The target was holo-[acyl-carrier-protein] synthase from Clostridiaceae.

Target sequence: MIYGMGCDIAQVSRIEKVFEKPAHLSRCFTPRECAYLLGHPQRIAGAFAAKEAFAKALGTGFRGFTLLDVEVLRDEWGRPFITADSLRKVLTLANICDSLRVLLSISHEKEYAVATCILERAHSH

Starting minibinder sequence: GISEKKLRKLARLVKRFVRENDVSEDDPEALRKLLRFIRKIGRKYLGIKSEDELIDFILELQEYFARKRTDELNAATNAVLHELIR

Co-folded model of the target and the binder:
Amino acid sequence: MIYGMGCDIAQVSRIEKVFEKPAHLSRCFTPRECAYLLGHPQRIAGAFAAKEAFAKALGTGFRGFTLLDVEVLRDEWGRPFITADSLRKVLTLANICDSLRVLLSISHEKEYAVATCILERAHSH
Amino acid sequence: GISEKKLRKLARLVKRFVRENDVSEDDPEALRKLLRFIRKIGRKYLGIKSEDELIDFILELQEYFARKRTDELNAATNAVLHELIR
Repeated sequence: MIYGMGCDIAQVSRIEKVFEKPAHLSRCFTPRECAYLLGHPQRIAGAFAAKEAFAKALGTGFRGFTLLDVEVLRDEWGRPFITADSLRKVLTLANICDSLRVLLSISHEKEYAVATCILERAHSH
Repeated sequence: GISEKKLRKLARLVKRFVRENDVSEDDPEALRKLLRFIRKIGRKYLGIKSEDELIDFILELQEYFARKRTDELNAATNAVLHELIR
């Protein structure tokens, strides 16, 4: 059963201006994320859009948690995913009792990145 | 960094602005007004003049509201950051 869906778009040039300083990047992205993102504005735009899409899919926006609390990494096939530990933390902070499965997709062009997020309600037990 | 005492004062001004202007994260005009207000008080009380300093201040406010569990204000300041990036 689908719990929620969200979508977001981020402009790469604006992302570059905001996050060209590593100090700004590290306040919104974890060290593991920064290792992948630093110096790559298109990657940063994708990750930012993914976090925003996730918050929209939850239906809460960033209430109780921040961008830094959501960790988006890539698997060995390059697919984006939210780490289990960060998901658990965010659901606790947002006071959400549901068990949720997260599906992410990120696409980008020269100037824009788009992310979509679908949250599925997992069966308990 | 901004002292906790000064940050608390400025956060209170932001909270009042959000309430009095009925700021919603779905209202871009209200978010632009909030951004202008944040820039104004940053300039007045912190001497902020650059965009980098403004981004630092917005992030400080966001982190403050998250720590204080003021969810609507946390969401509003995140939406202001999003407005800079959109």

Nothing here was measured at the bench: every structure and outcome came from a prediction model.

## Round 1: The last residue

We begin at the end of the binder, with arginine 86 to glutamine. The mutant scored level with the starting design, which remained the running best. Both residues hydrogen-bonded to the target's Arg14 through their backbone, which probably explains why the side chain could be exchanged.

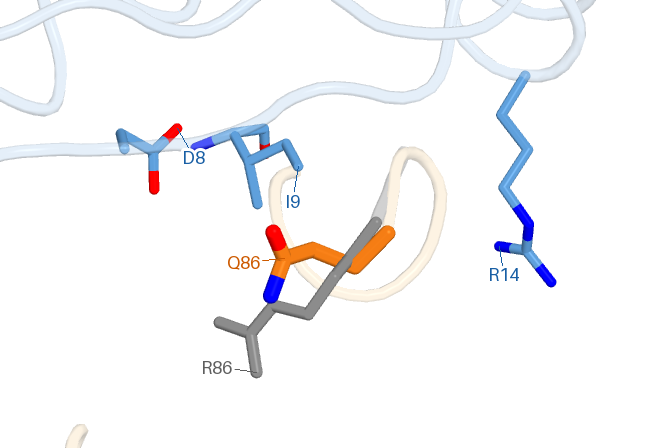
Arginine 86 to glutamine near the target's Asp8, Ile9 and Arg14, with the old side chain gray, the new one orange and target residues blue. Throughout, dashed lines are the polar contacts of just the one model drawn; the text goes by what most predictions agree on, which may be fewer bonds.

## Round 2: Positions 25, 55 and 83

Next came glutamate 25 to methionine, isoleucine 55 to serine and glutamate 83 to isoleucine. Predicted affinity fell sharply, and the mutations were dropped. Glu25 had formed a salt bridge with the target's Arg63, Ile55 had rested against its Val18 and His24, and Glu83 had only grazed its Arg14. The model could not place the mutant reliably, so there were no new contacts to read. Losing hydrophobic bulk at 55 was one plausible cause.

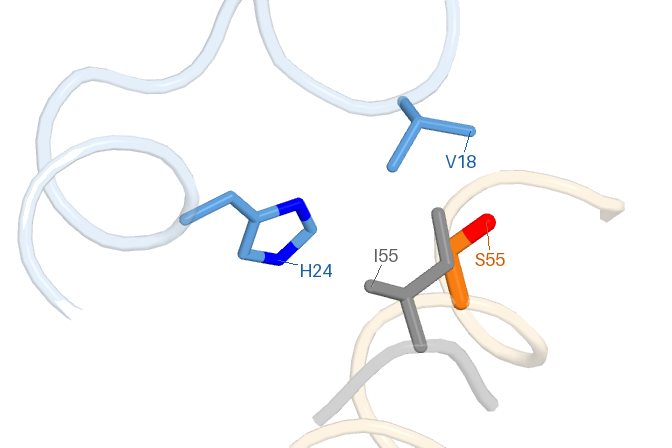
Isoleucine 55 to serine, with the target's Val18 and His24.

## Round 3: Positions 59, 66 and 74

With leucine 59 to methionine, alanine 66 to valine and asparagine 74 to serine, the design ranked higher and became the running best. On the binder's third helix, the longer Met59 kept leucine's contacts with the target's His24 and Arg27 and also reached Cys28. Where alanine had just brushed the target's Thr66, valine settled against Gly64 and Phe65 in the same loop.

On the fourth helix, Ser74 hydrogen-bonded to that loop's backbone at Phe62 and Gly64, where asparagine had used Phe62 and Phe65. Closer packing may have outweighed the salt bridges lost by the binder's Glu25 and Asp56, though no single mutation could take the credit.

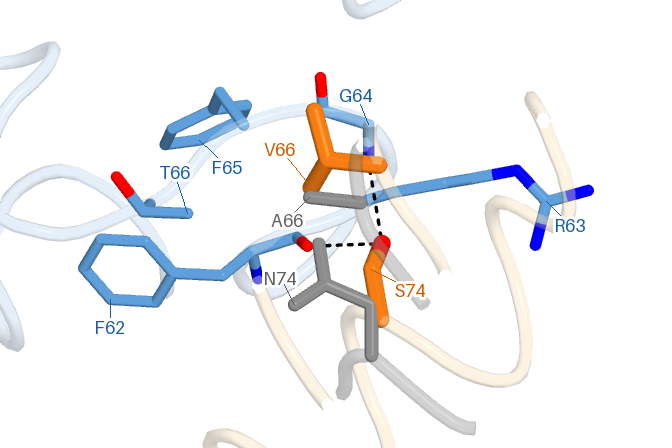
Asparagine 74 to serine and alanine 66 to valine, beside target residues Phe62 through Thr66.

## Round 4: Positions 60, 84 and 86

Now take glutamate 60 to tyrosine, leucine 84 to isoleucine and arginine 86 to tyrosine. Together they scored far below the running best. Tyr60 still touched the target's Arg27 but, being uncharged, could not keep the salt bridge. Ile84 lost leucine's backbone hydrogen bond to the target's Arg14, while Tyr86 kept its own and added contact with Ile9. The lost polar interactions may have cost more than the ring supplied.

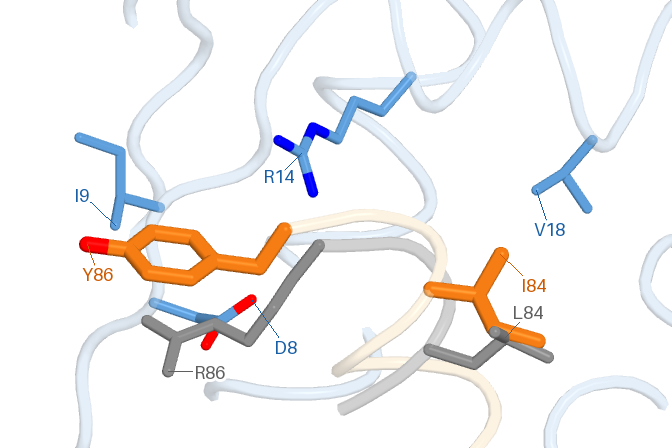
Arginine 86 to tyrosine and leucine 84 to isoleucine, with the target's Asp8, Ile9, Arg14 and Val18.

## Round 5: Positions 59 and 63

Methionine 59 to leucine, paired with glutamate 63 to arginine, brought a large decrease in predicted affinity, so neither was kept. Look at the charges: the binder's Glu63 had made a salt bridge with the target's Arg27, and its replacement put positive next to positive. That repulsion was the likeliest culprit, although Leu59 also gave up contact with the target's His24 and Cys28.

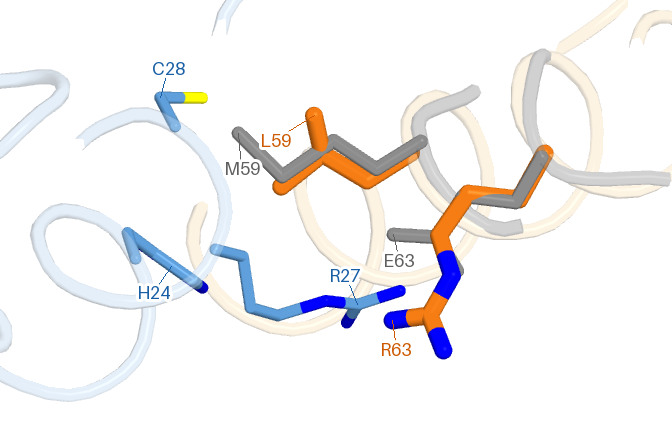
Methionine 59 to leucine and glutamate 63 to arginine, with the target's His24, Arg27 and Cys28.

## Round 6: Positions 78 and 84

The fourth helix then received asparagine 78 to histidine and leucine 84 to tyrosine. Predicted affinity rose, and this became the running best. His78 preserved asparagine's hydrogen bond to the target's Glu52 and its contact with Phe62, while the ring also pressed against Glu52 and Leu67. Histidine offers a polar group and a flat face, which seemed to suit this mixed surface. Tyr84 lay against the target's Val18, though leucine's backbone bond to Arg14 was absent here. Either mutation, or both, could have supplied the gain.

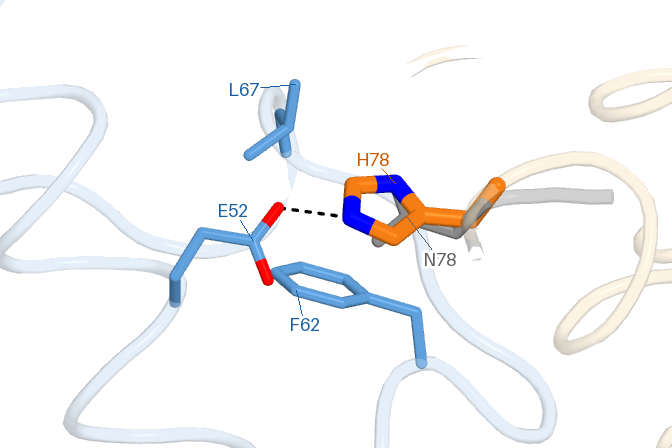
Asparagine 78 to histidine, with the target's Glu52, Phe62 and Leu67.

## Round 7: Positions 55 and 56

Back on the third helix, isoleucine 55 to methionine and aspartate 56 to leucine ranked much lower than the running best. Met55 touched the target's Val18 and His24, just as isoleucine had. Leu56 also touched His24, but it could make neither aspartate's hydrogen bond to that residue nor its salt bridge to the target's Lys21. That pointed to position 56, without clearing the methionine.

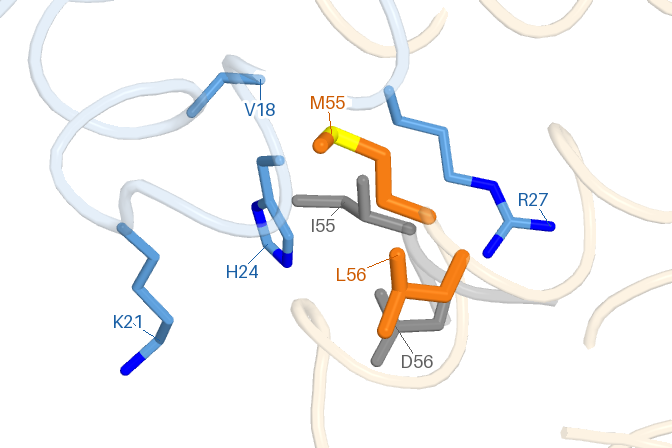
Aspartate 56 to leucine and isoleucine 55 to methionine, with the target's Val18, Lys21, His24 and Arg27.

## Round 8: Position 60

A single mutation followed, glutamate 60 to aspartate. It scored above the running best and took its place. Both acids formed a salt bridge with the target's Arg27, so the contacts did not explain the gain. Perhaps the shorter side chain held its charge in position with less flexibility to lose.

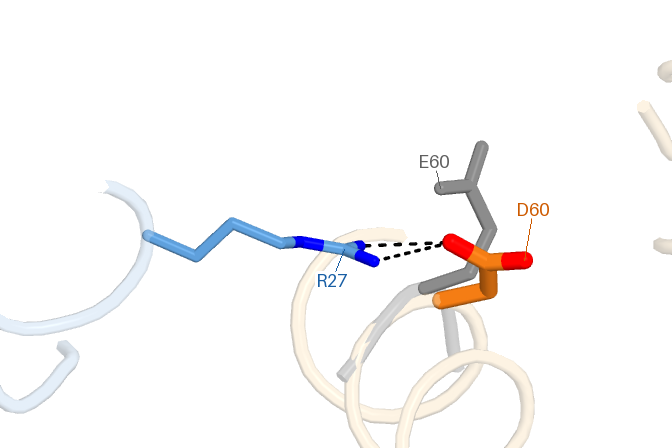
Glutamate 60 to aspartate, beside the target's Arg27.

## Round 9: Positions 25 and 78

When glutamate 25 to methionine was combined with histidine 78 to arginine, predicted affinity fell steeply, and the pair was discarded. Glu25 had only skimmed the target's Thr60 and Gly61, and methionine made no lasting contact. Arg78 formed a salt bridge with the target's Glu52, which sounds attractive, but lost the ring's close fit against Glu52 and Leu67. The binder's Met59 and Val66 lost contacts too. Shape may have mattered more than charge at 78, though Met25 had now appeared in two steep declines and remained a suspect.

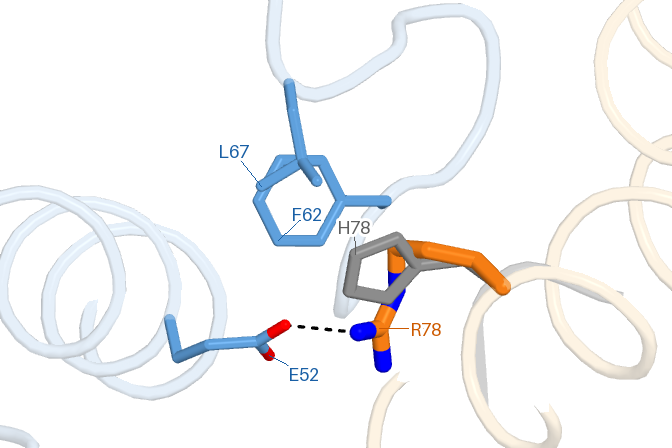
Histidine 78 to arginine, with the target's Glu52, Phe62 and Leu67.

## Round 10: Position 71

Aspartate 71 to glycine left predicted affinity essentially unchanged, and the running best stood. Early in the fourth helix, aspartate had leaned on the target's Arg63 and Gly64, whereas glycine made only glancing contact with that loop. Apparently this side chain contributed little despite sitting at the interface.

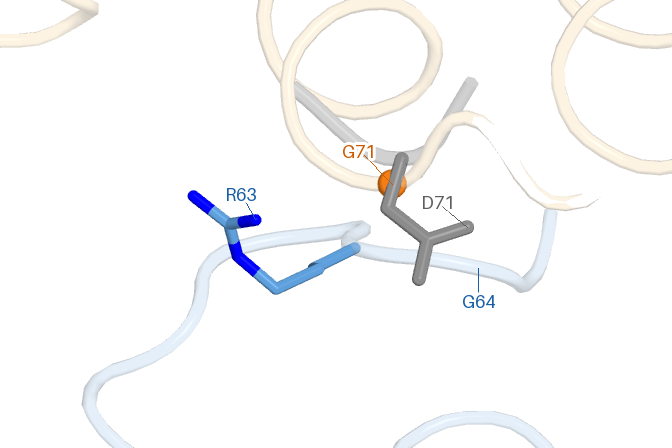
Aspartate 71 to glycine, with the target's Arg63 and Gly64.

## Round 11: Positions 15, 56 and 71

Lysine 15 to alanine, aspartate 56 to serine and, again, aspartate 71 to glycine ranked about even with the running best and were not adopted. Position 15, on the first helix, stayed clear of the target, and Gly71 behaved as before. Ser56 gave up a salt bridge that aspartate now made with the target's Arg27, bonding to it through the backbone instead, but kept the hydrogen bond to His24. Set beside the leucine in round 7, this suggested that hydrogen bonding mattered more than charge here.

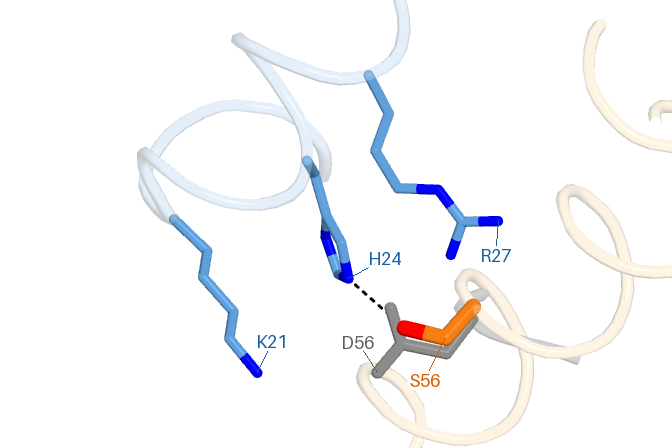
Aspartate 56 to serine, with the target's Lys21, His24 and Arg27.

## Round 12: Position 85

What about isoleucine 85 to leucine? It scored much the same as the running best, which stayed in place. Leucine lost isoleucine's contacts with the target's Arg14 but still nestled against Ile15, Val18 and Phe48. Covering that hydrophobic patch seemed to be the main job, and either isomer could do it.

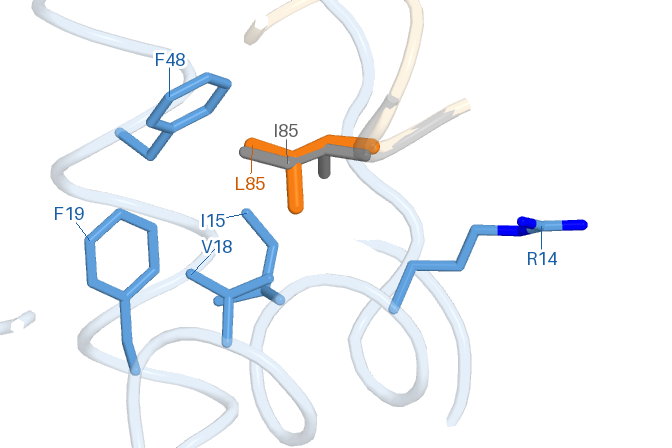
Isoleucine 85 to leucine, with the target's Arg14, Ile15, Val18, Phe19 and Phe48.

## Round 13: Position 69

Arginine 69 to isoleucine, in the loop between the third and fourth helices, decreased predicted affinity greatly and was set aside. Arginine had reached out to hydrogen-bond with the backbone of the target's Leu93. Isoleucine, shorter and nonpolar, found no consistent partner. Since this mutation came alone, the loss belonged to position 69, probably through that bond, though the loop's shape might also have suffered.

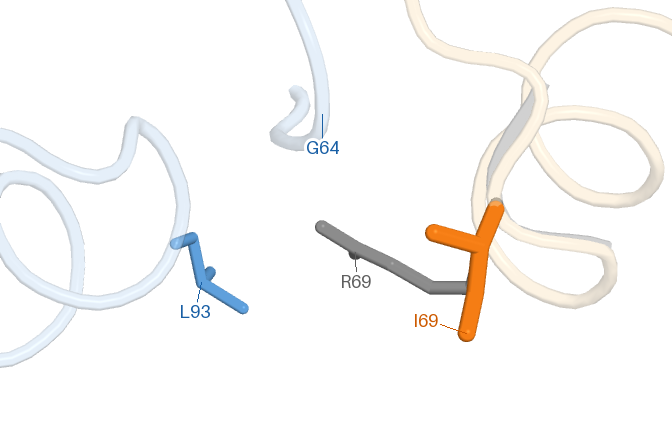
Arginine 69 to isoleucine, with the target's Gly64 and Leu93.

## Round 14: Position 86

Arginine 86 to tyrosine returned, this time alone, and ranked lower than the running best. Arginine had sat near the like-charged Lys56 of the target. Tyrosine removed that pairing, hydrogen-bonded to the target's Asp8 and the backbone of Ile9, and touched Ala10 and Phe48. So why the decline? The binder's Tyr84 and Ile85, both backbone-bonded to the target's Arg14 in the running best, lost those bonds. The ring may have displaced the binder's tail, although the contacts gave no firm answer.

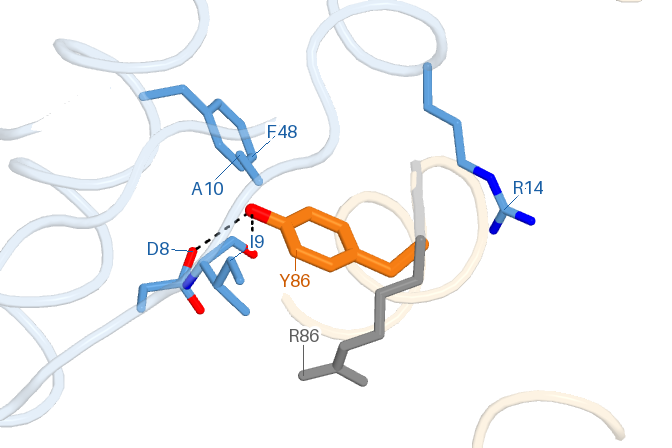
Arginine 86 to tyrosine, with the target's Asp8, Ile9, Ala10, Arg14 and Phe48.

## Round 15: Positions 8 and 22

After arginine 8 to glutamate and aspartate 22 to arginine, predicted affinity hardly moved, and the running best was retained. Neither position, on the first helix and in a loop respectively, engaged the target before or after. Notice, though, that the binder's Tyr84 and Ile85 again lost their backbone bonds to the target's Arg14. Those bonds alone were therefore unlikely to explain the previous round.

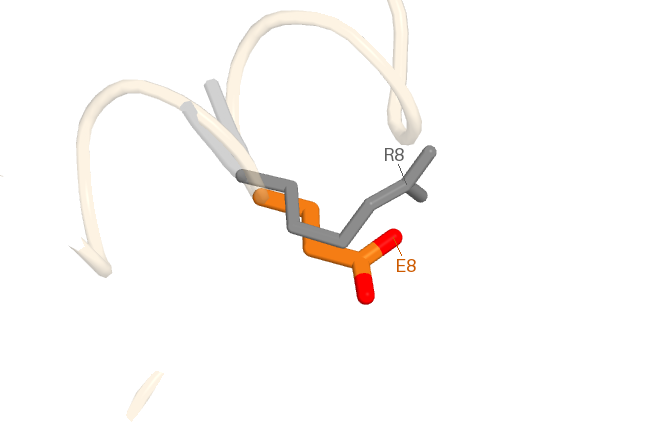
Arginine 8 to glutamate, with no target residue close enough to draw.

## Round 16: Positions 56 and 84

The design carrying aspartate 56 to glycine and tyrosine 84 to phenylalanine scored far below the running best. Phe84 preserved tyrosine's contacts with the target's Arg14 and Val18, though neighbouring Ile85 slipped off Arg14. Gly56 had only a backbone bond to the target's Arg27, losing both the salt bridge there and the hydrogen bond to His24. Serine had kept the His24 bond, while leucine and glycine had not, making it a plausible key. Glycine may also have loosened the helix, and no mutation at 56 was tested alone.

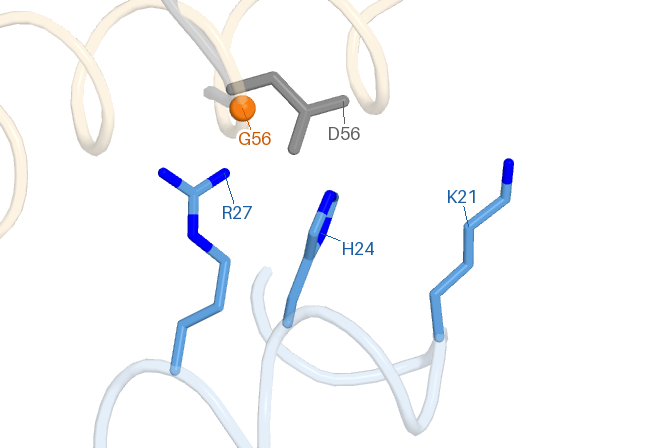
Aspartate 56 to glycine, with the target's Lys21, His24 and Arg27.

## Round 17: Positions 60 and 63

Two acids traded lengths, aspartate 60 to glutamate and glutamate 63 to aspartate. Predicted affinity decreased, and the running best held. Both positions kept their salt bridges to the target's Arg27, but the binder's Asp56 lost its own. Reversing round 8 could account for the decline, so the effect of Asp63 remained uncertain.

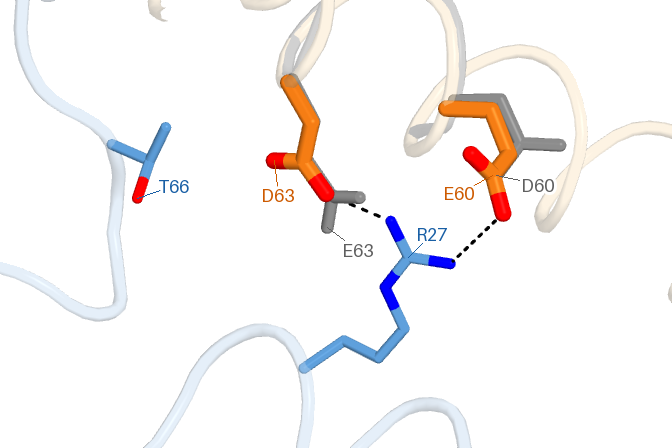
Glutamate 63 to aspartate and aspartate 60 to glutamate, with the target's Arg27 and Thr66.

## What the predictions favored

The overall best came from round 8. It carried Met59, Asp60, Val66, Ser74, His78 and Tyr84, had a confidently modelled interface, and ranked far higher than the starting design.

Final sequence: GISEKKLRKLARLVKRFVRENDVSEDDPEALRKLLRFIRKIGRKYLGIKSEDELIDFIMDLQEYFVRKRTDELSAATHAVLHEYIR

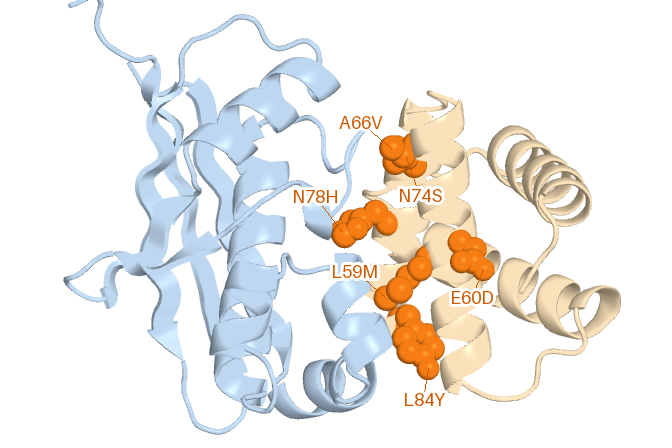
The final complex, with the target pale blue, the binder pale orange and side chains that differ from the start as orange spheres.

So what did this target want? Around its Arg27, the predictions favored acids, with aspartate at binder position 60 and glutamate at 63, plus a small hydrogen-bonding side chain at 56 for its His24. They favored a long polar arginine at 69, reaching the backbone of the target's Leu93, and a branched hydrophobic residue at 85 for its Ile15, Val18 and Phe48.

Mutations tested in groups gave softer support for isoleucine at 55, methionine at 59, valine at 66 and serine at 74, the last two against the loop bearing the target's Phe62. The same went for histidine at 78, meeting its Glu52, Phe62 and Leu67, and tyrosine at 84, against its Val18. Binder positions 8, 15, 22 and 71 appeared tolerant.

The clearest things to avoid were isoleucine at 69 and tyrosine at 86. With less certainty, the predictions also discouraged positive charge or a lost acid beside the target's Arg27, leucine or glycine at 56, serine at 55, arginine at 78 and methionine at 25.